# An Antibody Fv on an Antitoxin: A Walk Through the Interface, Edit by Edit

The target is an antitoxin; the sequence shown may be one domain of it.

Target: MEFVMSRIHLDQDIQPLSEFRAGVASFIKQINETRRPLVITQRGKGVAVVLDVAEYEAMQEKIELLEEMRTAEAQLAAGLGISNEDARSQVLGRIIK

Starting antibody Fv, heavy chain then light chain: VH: EVQLQQSGPVLVKPGASVKISCKASGYDFTDDNMHWVRQSNGKSLEWIGRINPEYGGTSYKHNFKDKASLTVDKSSSTAYMELHSLTSEDSAVYYCARLALDYWGQGTTLTVSS VL: QAVVTQESALTTSPGETVTLTCRSSTGEPAADLNFNWVQEKPDHLFTGLIAGTTERYPGVPARFSGSLIGDKAALTITGAQTEDEAIYFCALVIGGDYVFGGGTKLTVL

Computed backbone of the complex, before any changes:
């Protein structure tokens, strides 16, 4: 299972704070509909990223899965006397199936 | 003082292209989007498009996608709009406006006459 | 394409409160949309008044306020002055893109 983040579109997804403030409702709708992050800038620099809540939660779930996999790899390697790389392959074969 | 100074009036023939400038002063040019708007003799306003001066992203109203091209020169704090394949229907006053339309340029009158 | 509808003209008197309205054709509730208000005075003098439906720009007189009334955005001038005679444009804001209404000519007699 892979994380695939939508690419940032320069014409829509990077906006000054002033423009975000002027169109907050429609930017929230854009984020929810496209599932792409919105980068807010101030003085030409990125200062915040706004995400759809479901995308944020999906990201957290994937992080938790990857941490479970890392823990399982370490336990298997310790129990079998094998490399972490070999343990990773065995764990992936059990979880993804 | 925020000021947006536009280039002078233009008279051209149908089929020509023109480039209108908008020089910004009194603020950091890269802080805000620059918008372009036209006003036709019926007093209506049409939003043409916008450009992010720092990152170069543009957005255009659908009917202007092939008509207008927006650029900036950060070193001179100047935004440009090039208008292509002009017809008499493009005769209007064209404005630049910054920061979700808080400050407007003085307007550039474009006359397309055969 | 979205259409933004405004009153074509309104008349008021100095000291009166007047409300200009603005409605979009998107079918979305006005609370889920954002509107800007712009003033045009004689000789093409444009000034932004309100962004984000309710936020006055710095330097805009406090008598101008933006709000929602039912399914419409509203610009209210509390205690209109003769200098407020102008054309007022509403713009619907969609992801940094703008759709203008036809403008309301306000006469102050």
């Amino acid at each position: 299972m892979e994380f695939v983040m939508s690419r940032i579109h320069l014409d829509q997804d990077i906006q000054p704070l002033s423009e975000f403030r002027a169109g907050v409702a429609s930017f929230i709708k854009q984020i929810n509909e496209t599932r792409r992050p919105l980068v807010i800038t101030q003085r030409g620099k990125g200062v915040a990223v706004v995400l759809d809540v479901a995308e944020y939660e999906a990201m957290q779930e994937k992080i938790e899965l990857l941490e479970e996999m890392r823990t399982a790899e370490a336990q298997l390697a310790a129990g079998l006397g094998i490399s972490n790389e070999d343990a990773r392959s065995q764990v992936l074969g059990r979880i993804i199936k | 003082e925020v000021q947006l100074q536009q280039s002078g009036p233009v008279l051209v023939k149908p089929g020509a292209s023109v480039k209108i400038s908008c020089k910004a002063s009194g603020y950091d040019f890269t802080d805000d989007n620059m918008h372009w708007v036209r006003q036709s003799n019926g007093k209506s306003l049409e939003w043409i498009g916008r450009i992010n001066p720092e990152y170069g992203g543009t957005s255009y109203k659908h009917n202007f996608k092939d008509k207008a091209s927006l650029t900036v020169d950060k070193s001179s704090s100047t935004a440009y709009m090039e208008l292509h394949s002009l017809t008499s229907e493009d005769s209007a006053v064209y404005y630049c406006a910054r920061l979700a339309l808080d400050y407007w340029g003085q307007g550039t009158t474009l006359t397309v006459s055969s | 394409q979205a259409v933004v509808t405004q009153e074509s003209a309104l008349t008021t008197s100095p000291g009166e409160t007047v409300t200009l309205t603005c409605r979009s054709s998107t079918g979305e509730p006005a609370a889920d949309l954002n509107f800007n208000w712009v003033q045009e005075k004689p000789d093409h003098l444009f000034t932004g008044l309100i962004a984000g439906t309710t936020e006055r720009y710095p330097g805009v007189p406090a008598r101008f306020s933006g709000s929602l009334i039912g399914d419409k955005a509203a610009l209210t001038i509390t205690g209109a002055q003769t200098e407020d005679e102008a054309i007022y444009f509403c713009a619907l804001v969609i992801g940094g893109d703008y759709v203008f209404g036809g403008g309301t000519k306000l006469t102050v007699l």

Every structure and every binding outcome described here is a computer prediction, not a laboratory measurement. Binder residues carry the prefix H: or L: for heavy or light chain, target residues carry none, and numbering simply runs along each chain as shown.

1. The first mutant is H:S59I, in the second heavy-chain loop. Per the model, binding after this edit, relative to the starting design, moves neither up nor down. H:Ser59 only grazes target Asp11, while H:Ile59 makes fuller contact with it. Elsewhere, H:Asn33 trades its hydrogen bond to Glu19 for packing, and H:Tyr55 no longer packs on Thr41. A plausible reading is that a greasy side chain gains little beside a charged aspartate. The lead stays as it was, with serine at 59.

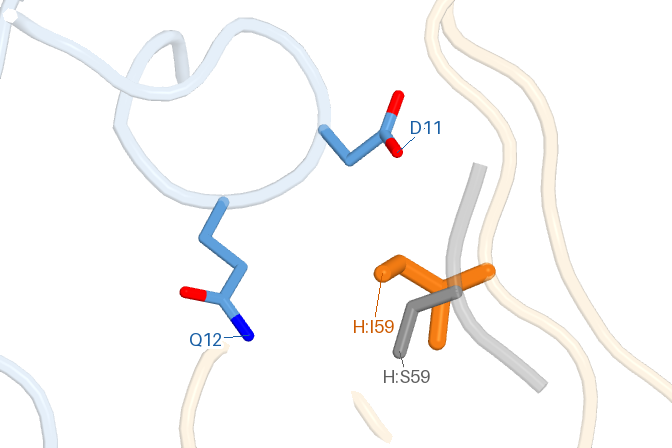
Close-up of H:S59I, with the old side chain in gray, the new one in orange, and target residues Asp11 and Gln12 in blue. Throughout, dashed lines are the polar contacts of just the one model drawn; the text counts only contacts that most of the models share.

2. Next comes L:G96L, in the third light-chain loop. Variant L:G96L -> predicted affinity loss, against the same lead. L:Gly96 sits lightly against target Glu19 and Phe27. The model cannot place L:Leu96 with confidence, so there is no reliable new contact to describe. Probably the bulkier side chain is hard to fit where glycine had none. Glycine stays.

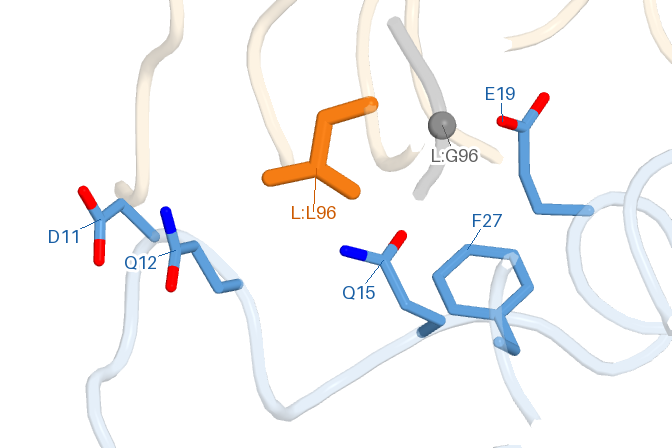
Close-up of L:G96L, with target residues Asp11, Gln12, Gln15, Glu19 and Phe27.

3. Now L:D32G, in the first light-chain loop. With this mutant, target binding is predicted to be enhanced. The local picture hardly changes: aspartate and glycine alike make only slight contact with target Ala25 and Ser26. Elsewhere, H:Asn33 and L:Tyr98 lose hydrogen bonds to Glu19, H:Asn33 and H:Ala100 now pack on that residue, and H:Asp32 comes near it with like charge. These contacts don't explain the gain. Still, L:D32G is carried forward and becomes the current lead.

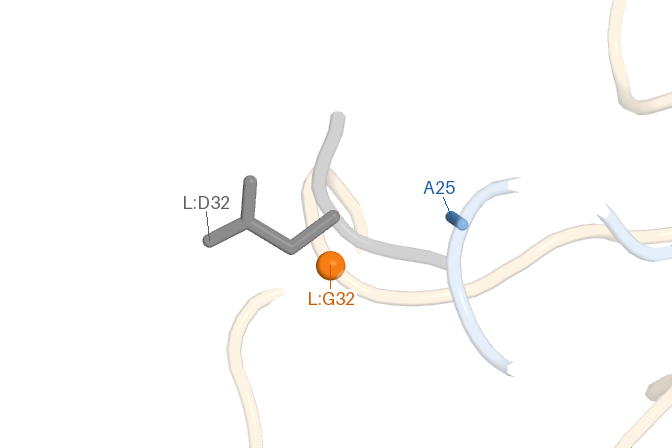
Close-up of L:D32G, with target residue Ala25.

4. On that lead we try a pair, H:L99A + L:E28A. The double mutant is set against the current lead, and its binding to the target is predicted to be inferior. H:Leu99, in the third heavy-chain loop, has no steady target contact here, and H:Ala99 only brushes Ser18 and Glu19. L:Glu28, in the first light-chain loop, forms a salt bridge with target Lys29, though it also lies near Glu33, a like charge. L:Ala28 reaches nothing steadily. Losing the salt bridge is a likely contributor, but the edits came together, so neither can be blamed alone. Both are dropped.

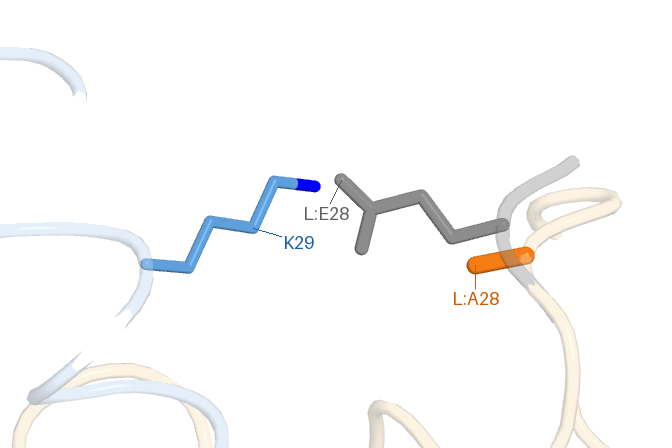
Close-up of L:E28A, with target residue Lys29.

5. Back to the third light-chain loop, with L:V93Y. Per the model, binding after this edit, relative to the current lead, moves downward, and by a lot. L:Val93 packs on target Gly23, and its backbone hydrogen-bonds to Ser26. L:Tyr93 has no dependable placement, so neither contact can be counted on. The likely problem is size: a large aromatic ring replaces a compact side chain that sits against a glycine. Valine stays.

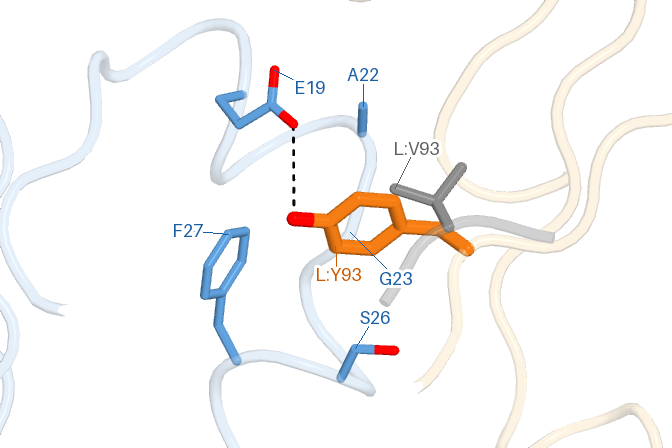
Close-up of L:V93Y, with target residues Glu19, Ala22, Gly23, Ser26 and Phe27.

6. Over to the first heavy-chain loop, and H:H35Y. Variant H:H35Y -> predicted affinity loss, and a large one. H:His35 hydrogen-bonds to target Glu19. Tyrosine can hydrogen-bond too, but the model gives H:Tyr35 no trustworthy position, so we can't say the bond survives. Perhaps the larger side chain doesn't suit this spot. The lead keeps its histidine.

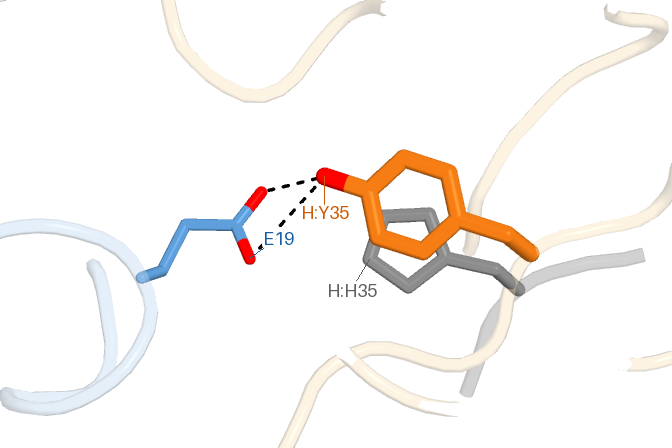
Close-up of H:H35Y, with target residue Glu19.

7. The same histidine changes again, now in company: H:H35N + H:R50K. With this double mutant, target binding is predicted to be strongly diminished. In the lead, H:His35 bonds to target Glu19, while the side chain of H:Arg50, in the second heavy-chain loop, hydrogen-bonds to the backbone of Asp11. Neither H:Asn35 nor H:Lys50 is placed confidently. Lysine keeps the positive charge, so charge alone may not be enough at 50, but the pair can't be separated. Neither edit is kept.

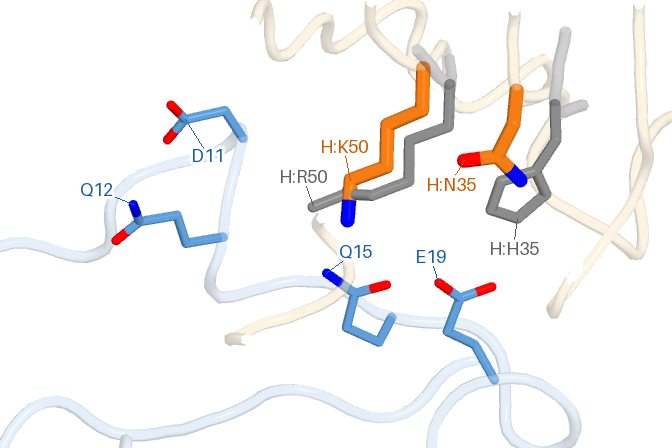
Close-up of H:H35N + H:R50K, with target residues Asp11, Gln12, Gln15 and Glu19.

8. Here is L:G95N, next door to the glycine we met earlier. The mutant is set against the current lead, and its binding to the target is predicted to be indistinguishable. L:Gly95 offers a backbone hydrogen bond to target Ser26. L:Asn95 keeps it and adds side-chain hydrogen bonds and packing on Ser26 and Gln30. H:Asn33 and L:Tyr98 also pick up hydrogen bonds to Glu19. On paper that is a richer interface, yet no gain is predicted, and the contacts don't tell us why. The lead keeps glycine.

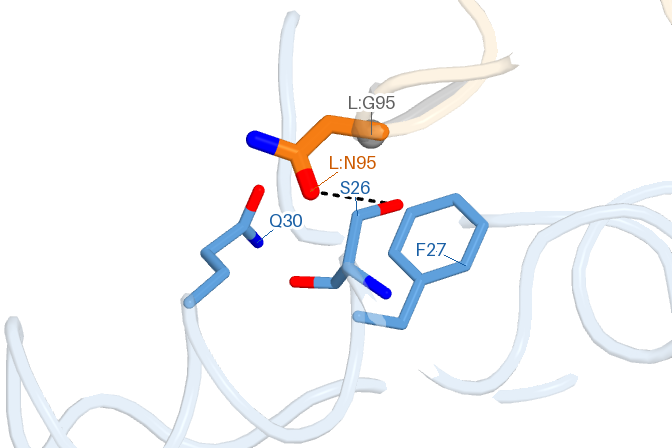
Close-up of L:G95N, with target residues Ser26, Phe27 and Gln30.

9. In the third heavy-chain loop, we look at H:A100Q. Per the model, binding after this edit, relative to the current lead, moves sharply downward. H:Ala100 packs on target Ser18 and Glu19. H:Gln100 has no settled position in the model, so that packing can't be assumed to remain. The simplest inference is that a longer, polar side chain is poorly accommodated where a small one fits. Alanine stays.

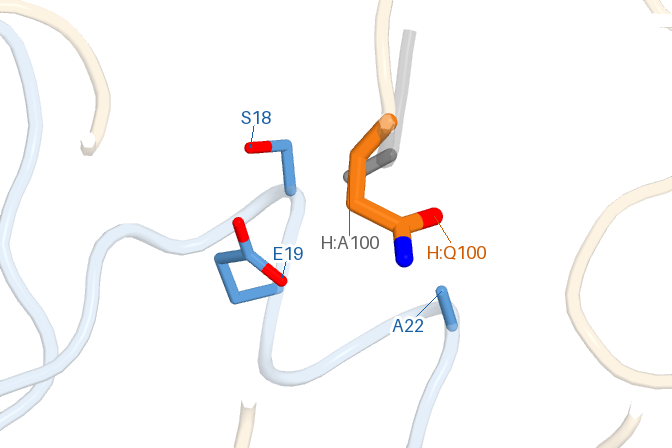
Close-up of H:A100Q, with target residues Ser18, Glu19 and Ala22.

10. Another pair, both in the first heavy-chain loop: H:D28E + H:D32N. Variant H:D28E + H:D32N -> predicted affinity loss. H:Asp28 lies loosely near target Arg43. H:Asp32 hydrogen-bonds to Ser18 but also sits close to Glu19, negative beside negative. Asparagine would remove that clash of charge, yet the pair still loses, and neither new side chain is placed reliably. Losing the Ser18 bond may matter, though the contribution of each edit stays unknown. The lead is unchanged.

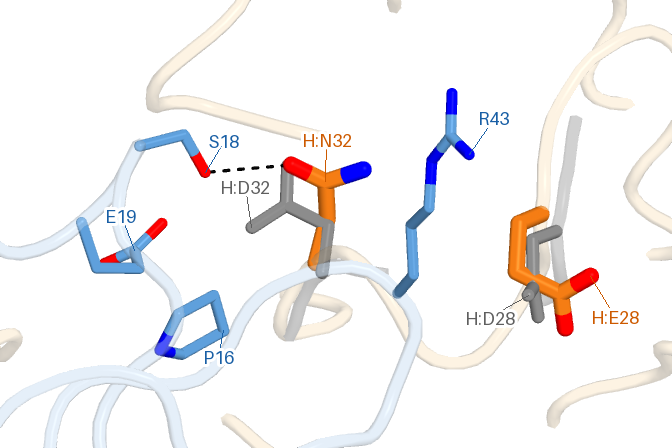
Close-up of H:D28E + H:D32N, with target residues Pro16, Ser18, Glu19 and Arg43.

11. Now a light-chain framework position beside the second loop: L:A51M. With this mutant, target binding is predicted to be enhanced. L:Ala51 has no steady contact in the lead, whereas L:Met51 packs on target Arg21 and Ala22. Around it, L:Glu55 forms a salt bridge with Arg21, H:Asp28 packs on Arg43, and L:Tyr98 hydrogen-bonds to Glu19. Methionine's extra length and greasy surface probably help it cover this patch. L:A51M joins L:D32G in the new current lead.

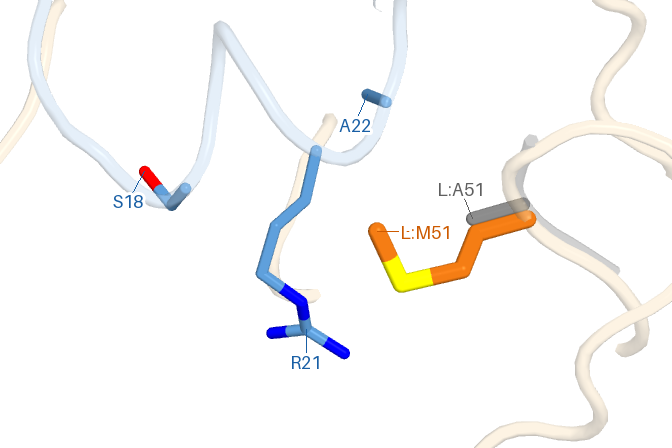
Close-up of L:A51M, with target residues Ser18, Arg21 and Ala22.

12. Two heavy-chain edits come next, H:T58L + H:L101G, in the second and third loops. The double mutant is set against the current lead, and its binding to the target is predicted to be superior. At 58, the backbone hydrogen bond to target Asp11 is there with either residue. At 101, leucine's packing on Ser18 disappears with glycine. H:Tyr55 gains packing on Thr41, while L:Glu28 loses its packing on Lys29. That tally doesn't explain the gain, and we can't say which edit brings it. Both are carried forward into the lead.

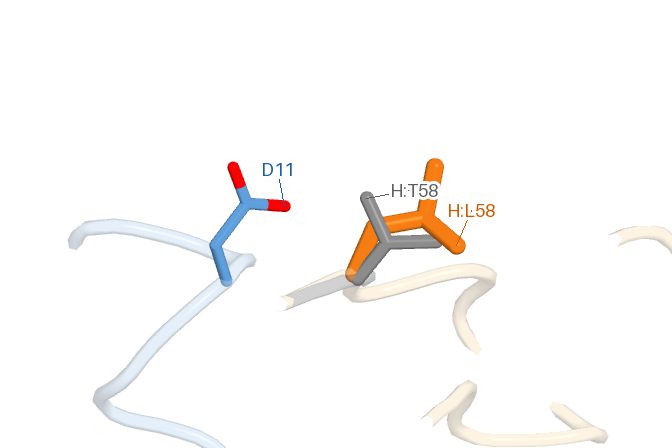
Close-up of H:T58L, with target residue Asp11.

13. Back in the first light-chain loop, we take L:N34L. Per the model, binding after this edit, relative to the current lead, moves far downward. The side chain of L:Asn34 hydrogen-bonds to the backbone of target Val24 and Ala25 and packs on Ala22, Gly23 and Ala25. L:Leu34 still packs on Gly23 and Ala25, but the hydrogen bonds are gone. L:Val93 also loses its packing on Gly23. Leucine's side chain can't hydrogen-bond, which likely explains much of the drop. Asparagine stays.

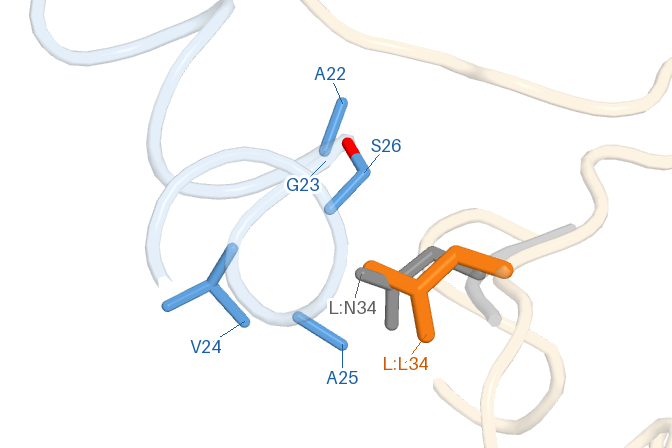
Close-up of L:N34L, with target residues Ala22, Gly23, Val24, Ala25 and Ser26.

14. Same position, different chemistry: L:N34D. Variant L:N34D -> predicted affinity parity. L:Asp34 keeps the packing and the side-chain hydrogen bonds to the backbone of target Val24 and Ala25, and adds one to the backbone of Ser26. It seems that a polar side chain of this size is what counts here, and that the added charge brings no net benefit. The lead keeps asparagine.

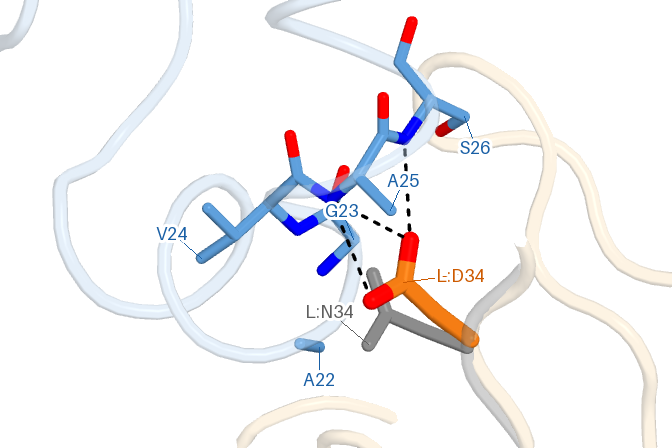
Close-up of L:N34D, with target residues Ala22, Gly23, Val24, Ala25 and Ser26.

15. Finally H:N33S, in the first heavy-chain loop. With this mutant, target binding is predicted to be diminished. H:Asn33 hydrogen-bonds to target Gln15 and packs on Pro16 and Glu19. H:Ser33 loses that bond and only skims Pro16 and Glu19, while L:Val93 gains packing on Ala22. Serine is polar but shorter, so it probably doesn't reach as well. Asparagine stays.

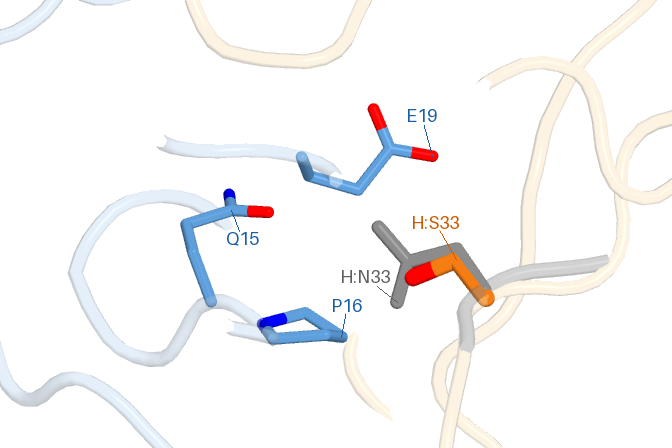
Close-up of H:N33S, with target residues Gln15, Pro16 and Glu19.

The best design overall therefore carries L:D32G + L:A51M + H:T58L + H:L101G. It is predicted to bind far better than the start, with moderate confidence in its modelled interface.

Final antibody Fv, heavy chain then light chain: VH: EVQLQQSGPVLVKPGASVKISCKASGYDFTDDNMHWVRQSNGKSLEWIGRINPEYGGLSYKHNFKDKASLTVDKSSSTAYMELHSLTSEDSAVYYCARLAGDYWGQGTTLTVSS VL: QAVVTQESALTTSPGETVTLTCRSSTGEPAAGLNFNWVQEKPDHLFTGLIMGTTERYPGVPARFSGSLIGDKAALTITGAQTEDEAIYFCALVIGGDYVFGGGTKLTVL

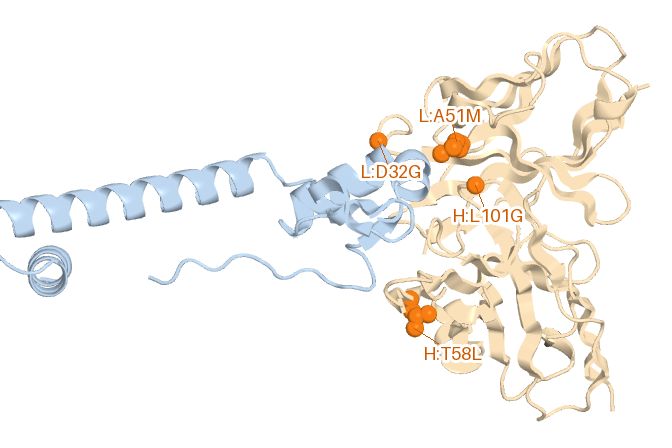
The whole final complex, target in pale blue and binder in pale orange, with the side chains that differ from the start shown as orange spheres.

So what does this target want from a binder? The predictions favor compact, polar contacts around Glu19: histidine at H:35, asparagine rather than serine at H:33, and small alanine at H:100. Over the stretch from Ala22 to Ser26, they favor a side chain at L:34 that can hydrogen-bond to exposed backbone, asparagine or aspartate but not leucine, with valine rather than tyrosine at L:93. Methionine at L:51 suits the patch at Arg21 and Ala22. Opposite charges look useful too, with L:Glu28 facing Lys29 and L:Glu55 facing Arg21, though L:Glu28 was only tested alongside another edit. The same doubt covers H:Arg50 at Asp11, H:Asp32 at Ser18, and the favorable pair at H:58 and H:101. Glycine is favored at L:32 for reasons the contacts don't show. Avoid bulk at L:96, L:93 and H:100, and don't count on extra contacts to help: those added at H:59 and L:95 bring no predicted gain.